# Designing a minibinder for a DUF4258 protein

A glycine, the one residue without a side chain, sits among leucines and a methionine on a helix of our target, a DUF4258 domain-containing protein from Planctomycetota. Every structure and outcome here is a computed prediction, and no binding has been measured.

Target sequence: MATRDEVVGFLSLFKGCLMLERYDVRDREKNRQALIDLDIAPQERREVLLGLEPEDYVAGPKPDDTDHTKDVWEFGTSLEGTEVYVKLRVVKDPNKSTVYRALVWSFHPAEYPMDYPLRGGGS

Starting binder, 72 residues: NLSKNERVFIEYLIIMMRQFGGDYEEAEEFIRELMNDENVTPSLREIVKIFEKLLAKKMGFPEIIKVFEKLQ

Backbone model:
């Protein structure tokens, strides 16, 4: 589990990549279908991602289920009453060591309830 | 008063500086990349110019970070 400060650091780096248009969304059926299901354009997805906060943190860094050599960060957010699962990476550009790129590994409606460890306890 | 985007961008600069670990050559290359990046808006470019000026003075990275923390 990451600390709040570690999550803030990751989000700052990730959002920097978004602001500089140094990101890609992985071309996957779930990611493509999510735009249809959520009725949003890619620009709206970008704005949702820019709005992620530390309280949206779910888990990570942790090995990806399909590629254990790659660490991912998981977040959840709400879009018009639908919980959205977000899986992110930030990596160095292979051609420029001073440049980082963001990869949106997953962005789609959550298939399972998620826990938000940085949120306060329930009442 | 700084906008939300300007505050996020400053945090990004601070994170990058920590990763450079005092390597001025990397920081200068990073600045050149940002100065040539069409996605850097005029307001963000003014922030990059502050960073460039402080590097040109050979200010230490911890001191530069403190300058940016005070801008927030």

Each step makes one or two swaps in the parent, the best binder so far.

## Step 1

Q: What happens when we change leucine 34 to arginine in the binder's second helix?

A: The design ranks lower. Arginine still packs against target Leu20, but brings positive charge near target Arg22, which loses its salt bridge to binder Asp37. Repulsion is the likely cause.

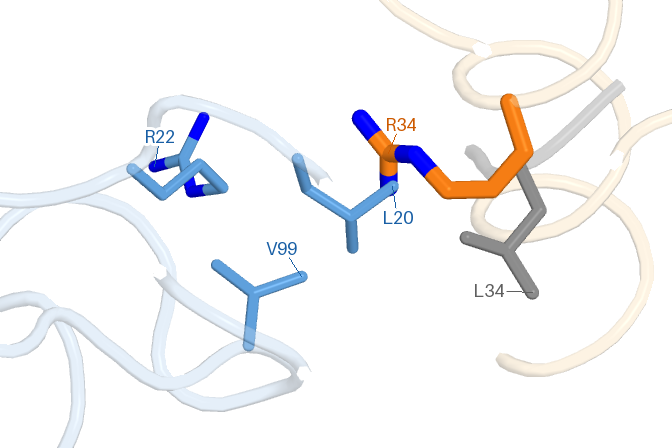
Leucine 34 to arginine, with the old side chain gray, the new one orange, and target Leu20, Arg22 and Val99 blue. Dashes in these pictures mark polar contacts in a single prediction; only those that persist from model to model count as bonds in the text.

## Step 2

Q: What about asparagine 5 to aspartate in helix 1, with leucine 44 to phenylalanine in helix 3?

A: The pair is predicted to be neutral. Both positions still rest against target Met19, although binder Phe9 loses its contact there.

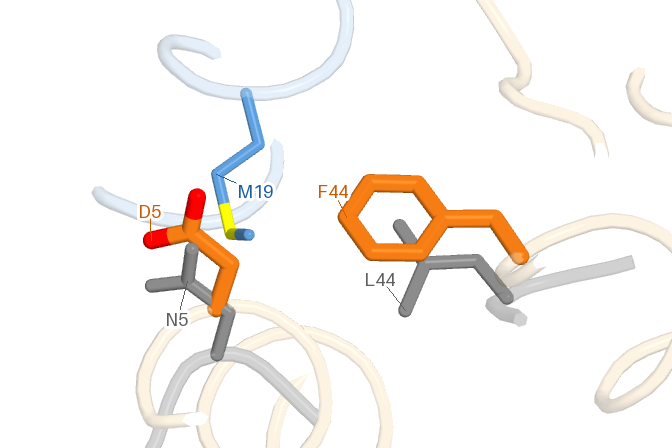
Asparagine 5 to aspartate and leucine 44 to phenylalanine, with target Met19.

## Step 3

Q: Suppose we change phenylalanine 30 to serine in helix 2, and asparagine 39 to leucine in the following loop?

A: Predicted binding is far worse. Serine only grazes target Thr98, where the ring packed. Leucine keeps target Glu21, but its side chain cannot replace asparagine's hydrogen bond to the backbone of target Leu20. Either loss could be responsible.

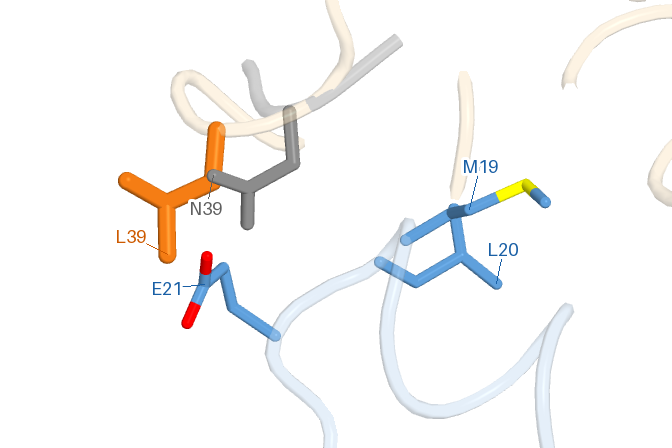
Asparagine 39 to leucine, with target Met19, Leu20 and Glu21.

## Step 4

Q: How does glutamate 33 to alanine in helix 2 fare?

A: It ranks about level with the parent. The packing and salt bridge with target Lys96 disappear, which suggests that this charge pair contributes little.

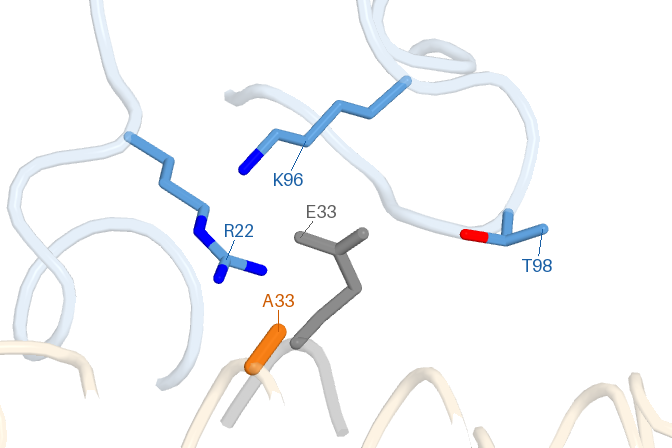
Glutamate 33 to alanine, with target Arg22, Lys96 and Thr98.

## Step 5

Q: And glutamate 25 to aspartate, in the same helix?

A: This design ranks higher and becomes the parent. The side chain shortens and keeps its charge, but neither version steadily touches the target, so contacts do not explain the gain.

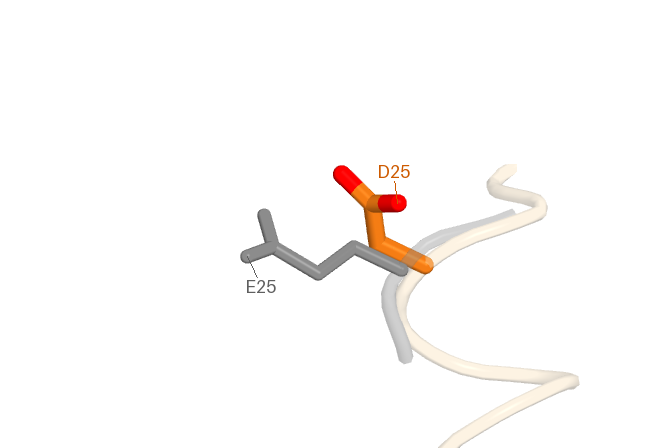
Glutamate 25 to aspartate, with no target residue close enough to draw.

## Step 6

Q: What follows from valine 8 to isoleucine and isoleucine 15 to alanine, both in helix 1?

A: The pair is predicted to bind better and is carried forward. The larger Ile8 keeps target Lys15 and Met19. Ala15 gives up target Gly9 but retains target Leu13, which now meets binder Met16 instead of binder Tyr12. The helices may fit together more comfortably, though neither swap can be credited alone.

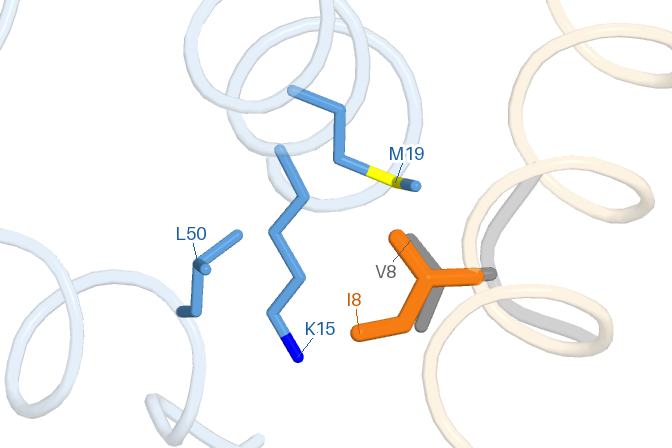
Valine 8 to isoleucine, with target Lys15, Met19 and Leu50.

## Step 7

Q: Where does phenylalanine 20 to leucine in helix 1 leave us?

A: The ranking hardly moves. The ring packed against target Thr98, whereas leucine only brushes it, so that contact appears dispensable.

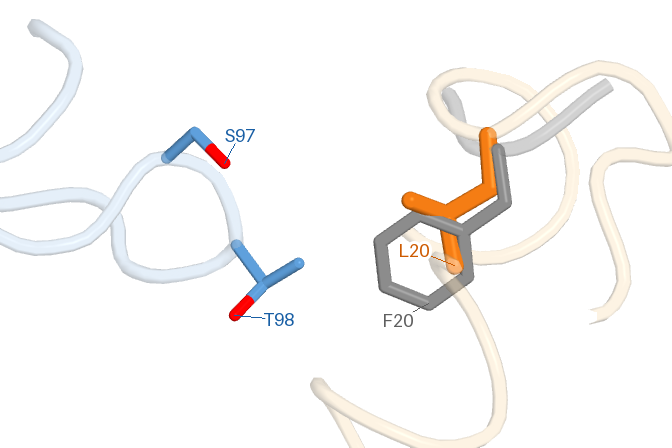
Phenylalanine 20 to leucine, with target Ser97 and Thr98.

## Step 8

Q: What do you expect from tyrosine 12 to threonine with methionine 16 to isoleucine, both in helix 1?

A: The design is far inferior by the score. Tyrosine covered target Gly16 and Leu20. Threonine hydrogen bonds to the backbone of target Ser12 and Gly16 but no longer reaches Leu20. Isoleucine keeps target Leu13 and Tyr100 while losing Thr98, and binder Gln19 loses its hydrogen bond to Tyr100. The new bonds apparently cannot offset these losses.

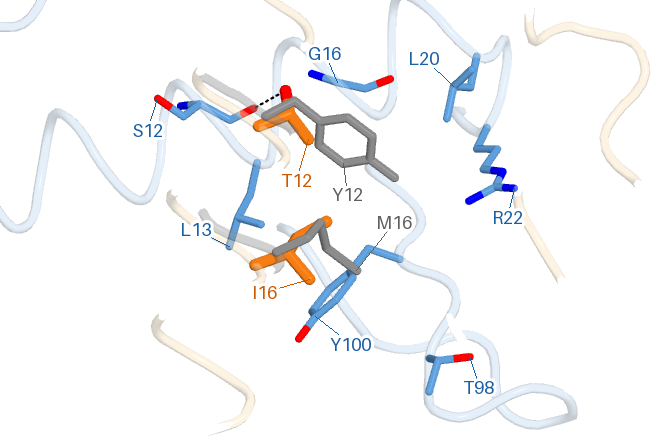
Tyrosine 12 to threonine and methionine 16 to isoleucine, with target Ser12, Leu13, Gly16, Leu20, Thr98 and Tyr100.

## Step 9

Q: What if tyrosine 12 to threonine comes with alanine 15 to valine instead?

A: It too ranks far lower. Valine keeps alanine's contact with target Leu13, while threonine again loses target Leu20. Suspicion falls on the shared swap, since a ring can lie over the space a glycine leaves open, but neither step isolates it.

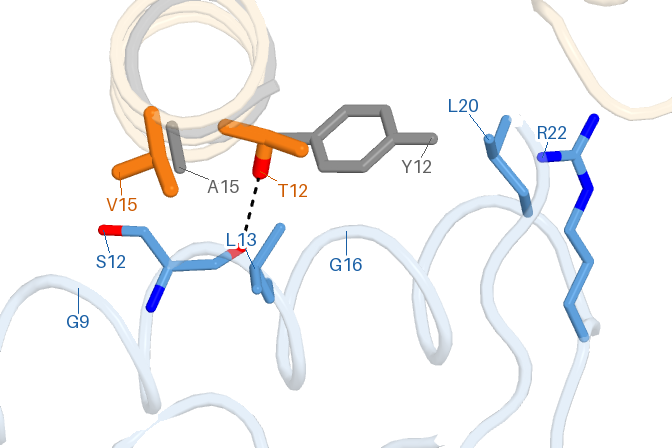
Tyrosine 12 to threonine and alanine 15 to valine, with target Ser12, Leu13, Gly16 and Leu20.

## Step 10

Q: How does the binder's loop respond to asparagine 39 to glutamine?

A: Predicted binding is essentially unchanged. The longer amide loses the backbone hydrogen bond but still lies against target Leu20 and Glu21. Losing that bond alone therefore seems unlikely to explain step 3.

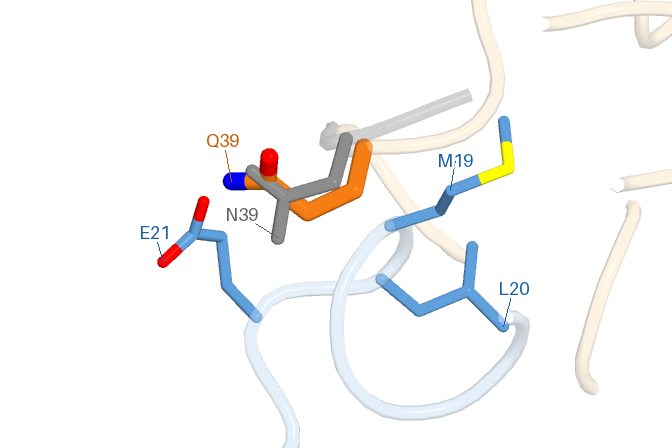
Asparagine 39 to glutamine, with target Met19, Leu20 and Glu21.

## Step 11

Q: What does lysine 66 to glutamate do in helix 4?

A: The charge reversal is predicted to be neutral. Neither residue makes a lasting contact with the target.

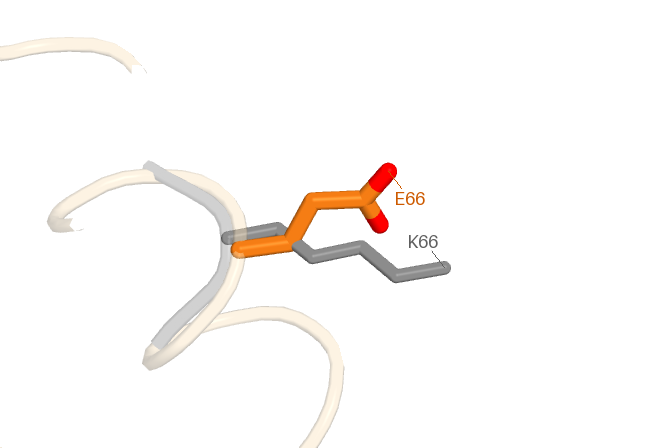
Lysine 66 to glutamate, with no target residue near enough to show.

## Step 12

Q: Suppose we combine glutamate 11 to asparagine in helix 1 with phenylalanine 30 to leucine in helix 2?

A: The result is comparable by the score. Position 11 only skims target Ser12 either way, and leucine loosens the contact with target Thr98. Unlike serine, it keeps hydrophobic bulk, which may support the binder's own fold.

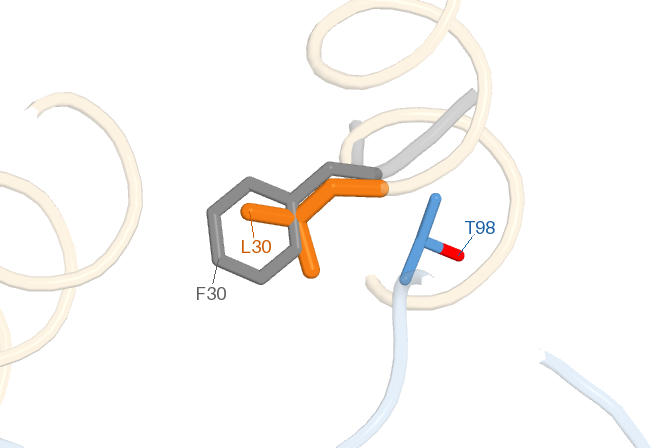
Phenylalanine 30 to leucine, with target Thr98.

## Step 13

Q: What about isoleucine 8 to leucine and tyrosine 12 to tryptophan in helix 1?

A: Together they are predicted to be strongly deleterious. Leucine keeps target Met19 but loses Lys15. Tryptophan keeps target Gly16 and Leu20 and adds Leu13, yet binder Asn5 and Met16 lose target Met19 and Thr98, respectively. The larger ring may displace the helix, or leucine's different branching may fit poorly.

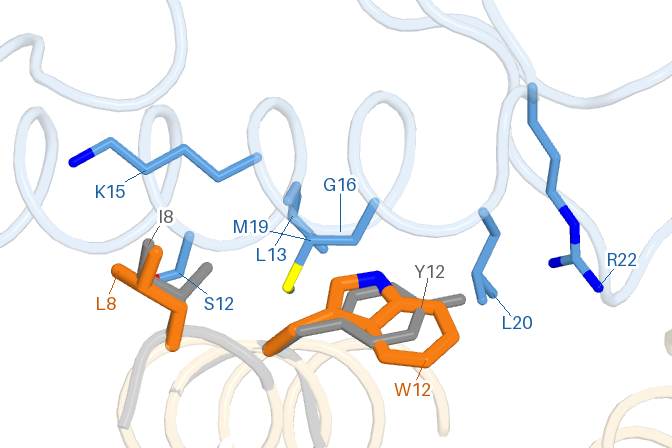
Isoleucine 8 to leucine and tyrosine 12 to tryptophan, with target Leu13, Lys15, Gly16, Met19 and Leu20.

## Step 14

Q: How does asparagine 5 to tyrosine fare, early in helix 1?

A: It ranks about the same. Tyrosine leaves target Met19 for Glu47 and Leu50, hydrogen bonding to Glu47, which also forms a salt bridge with binder Lys4. New contacts need not improve a design.

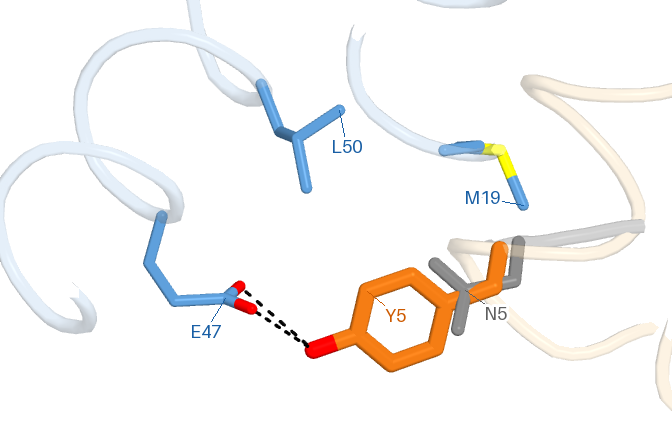
Asparagine 5 to tyrosine, with target Met19, Glu47 and Leu50.

## Step 15

Q: And glutamate 11 to aspartate in helix 1, with aspartate 37 to asparagine in the loop?

A: Predicted binding stays level. Position 11 still only grazes target Ser12. Uncharged Asn37 gives up the salt bridge with target Arg22, so this charge pair also seems optional.

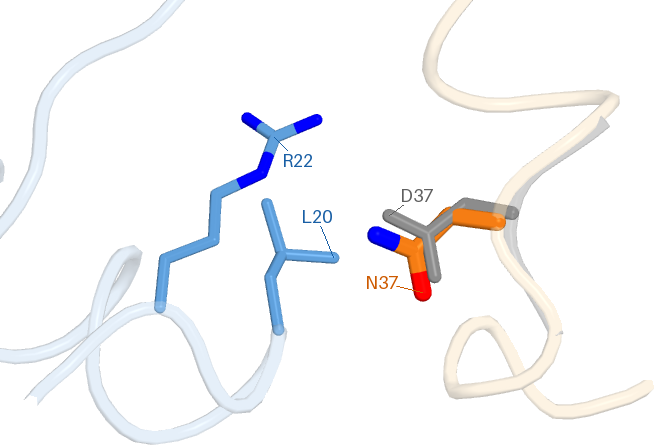
Aspartate 37 to asparagine, with target Leu20 and Arg22.

## Step 16

Q: What comes of phenylalanine 30 to tyrosine in helix 2?

A: The design is predicted to bind worse. Tyrosine trades packing against target Thr98 for a hydrogen bond to target Arg22, and binder Met16, Glu29 and Glu33 also lose their contacts with Thr98. Accommodating the hydroxyl may disturb the fit against this target loop.

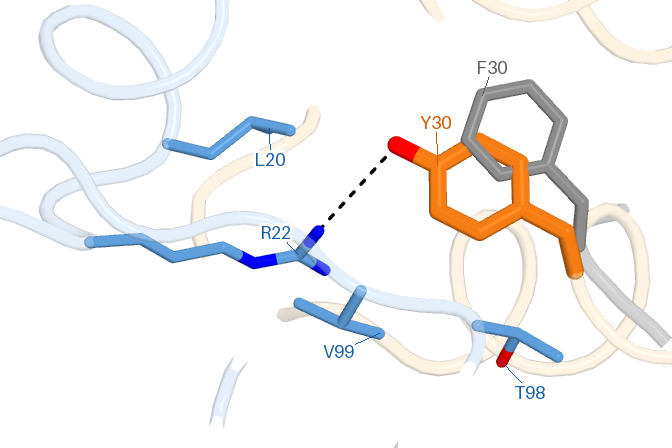
Phenylalanine 30 to tyrosine, with target Leu20, Arg22, Thr98 and Val99.

## Step 17

Q: What if we change tyrosine 12 to phenylalanine in helix 1 and glutamate 26 to valine in helix 2?

A: The pair is predicted to be neutral. Phenylalanine covers target Gly16 and Leu20 as tyrosine did, suggesting that the ring matters more than its hydroxyl. Valine gives up glutamate's hydrogen bond to target Ser97.

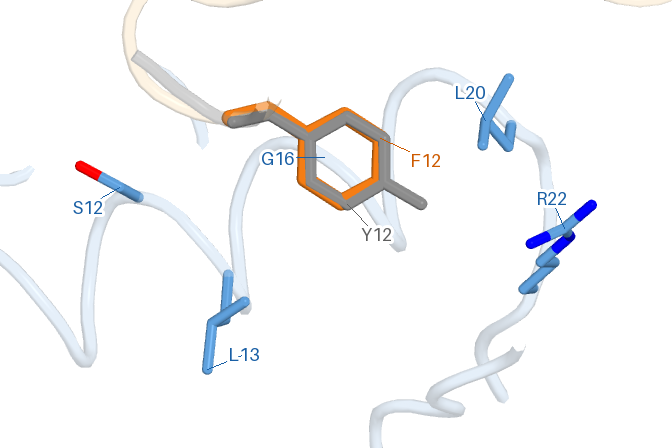
Tyrosine 12 to phenylalanine, with target Ser12, Leu13, Gly16 and Leu20.

## Step 18

Q: How does glutamate 26 to alanine fare on its own?

A: By the score, it roughly matches the parent. The hydrogen bond to target Ser97 disappears again, with no apparent cost.

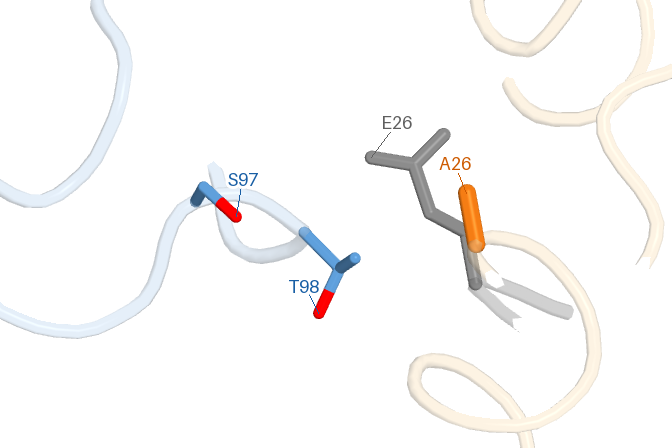
Glutamate 26 to alanine, with target Ser97 and Thr98.

## Step 19

Q: What do you expect from glutamate 29 to lysine in helix 2?

A: The ranking is much the same. Glutamate rested against target Thr98 and lysine scarcely reaches it, so neither that contact nor the negative charge seems essential.

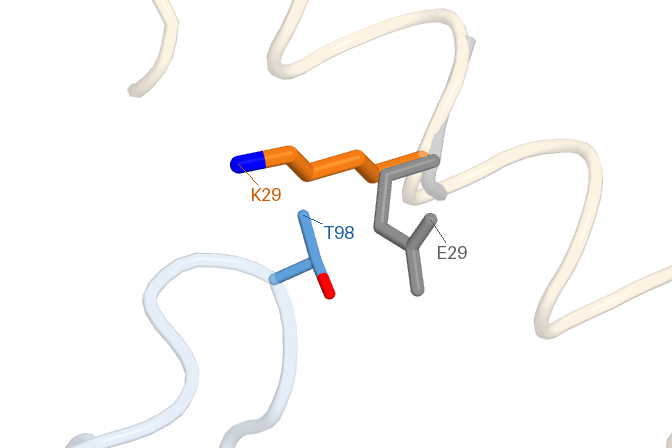
Glutamate 29 to lysine, with target Thr98.

## What this target wants

The best design comes from step 6 and carries glutamate 25 to aspartate, valine 8 to isoleucine and isoleucine 15 to alanine. It ranks higher than the start, and its interface is predicted with confidence.

Final binder: NLSKNERIFIEYLIAMMRQFGGDYDEAEEFIRELMNDENVTPSLREIVKIFEKLLAKKMGFPEIIKVFEKLQ

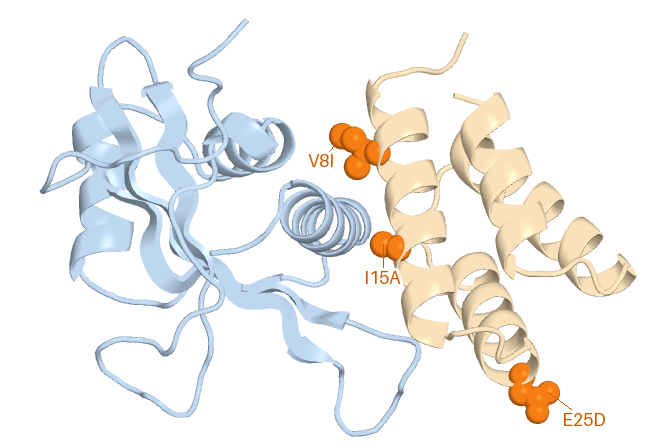
The final complex, with the target pale blue, the binder pale orange and side chains that differ from the start as orange spheres.

The predictions favor a largely hydrophobic face on binder helix 1. They prefer tyrosine or phenylalanine at position 12, over target Gly16 and Leu20, flanked by the pairing of Ile8 against target Lys15 and Met19 with small Ala15 against target Leu13. Binder Met16 and Gln19 extend this face to target Tyr100, though neither is tested alone.

Elsewhere on the binder, they favor phenylalanine or leucine at 30, an amide at 39 beside target Leu20 and Glu21, and, for unclear reasons, aspartate at 25. The polar bonds from positions 26, 33 and 37 appear individually expendable.

The predictions argue against arginine at binder position 34, near target Arg22, and tyrosine at 30. With less certainty, because these swaps come in pairs, they also disfavor threonine or tryptophan at 12, serine at 30, leucine at 8 or 39, valine at 15 and isoleucine at 16.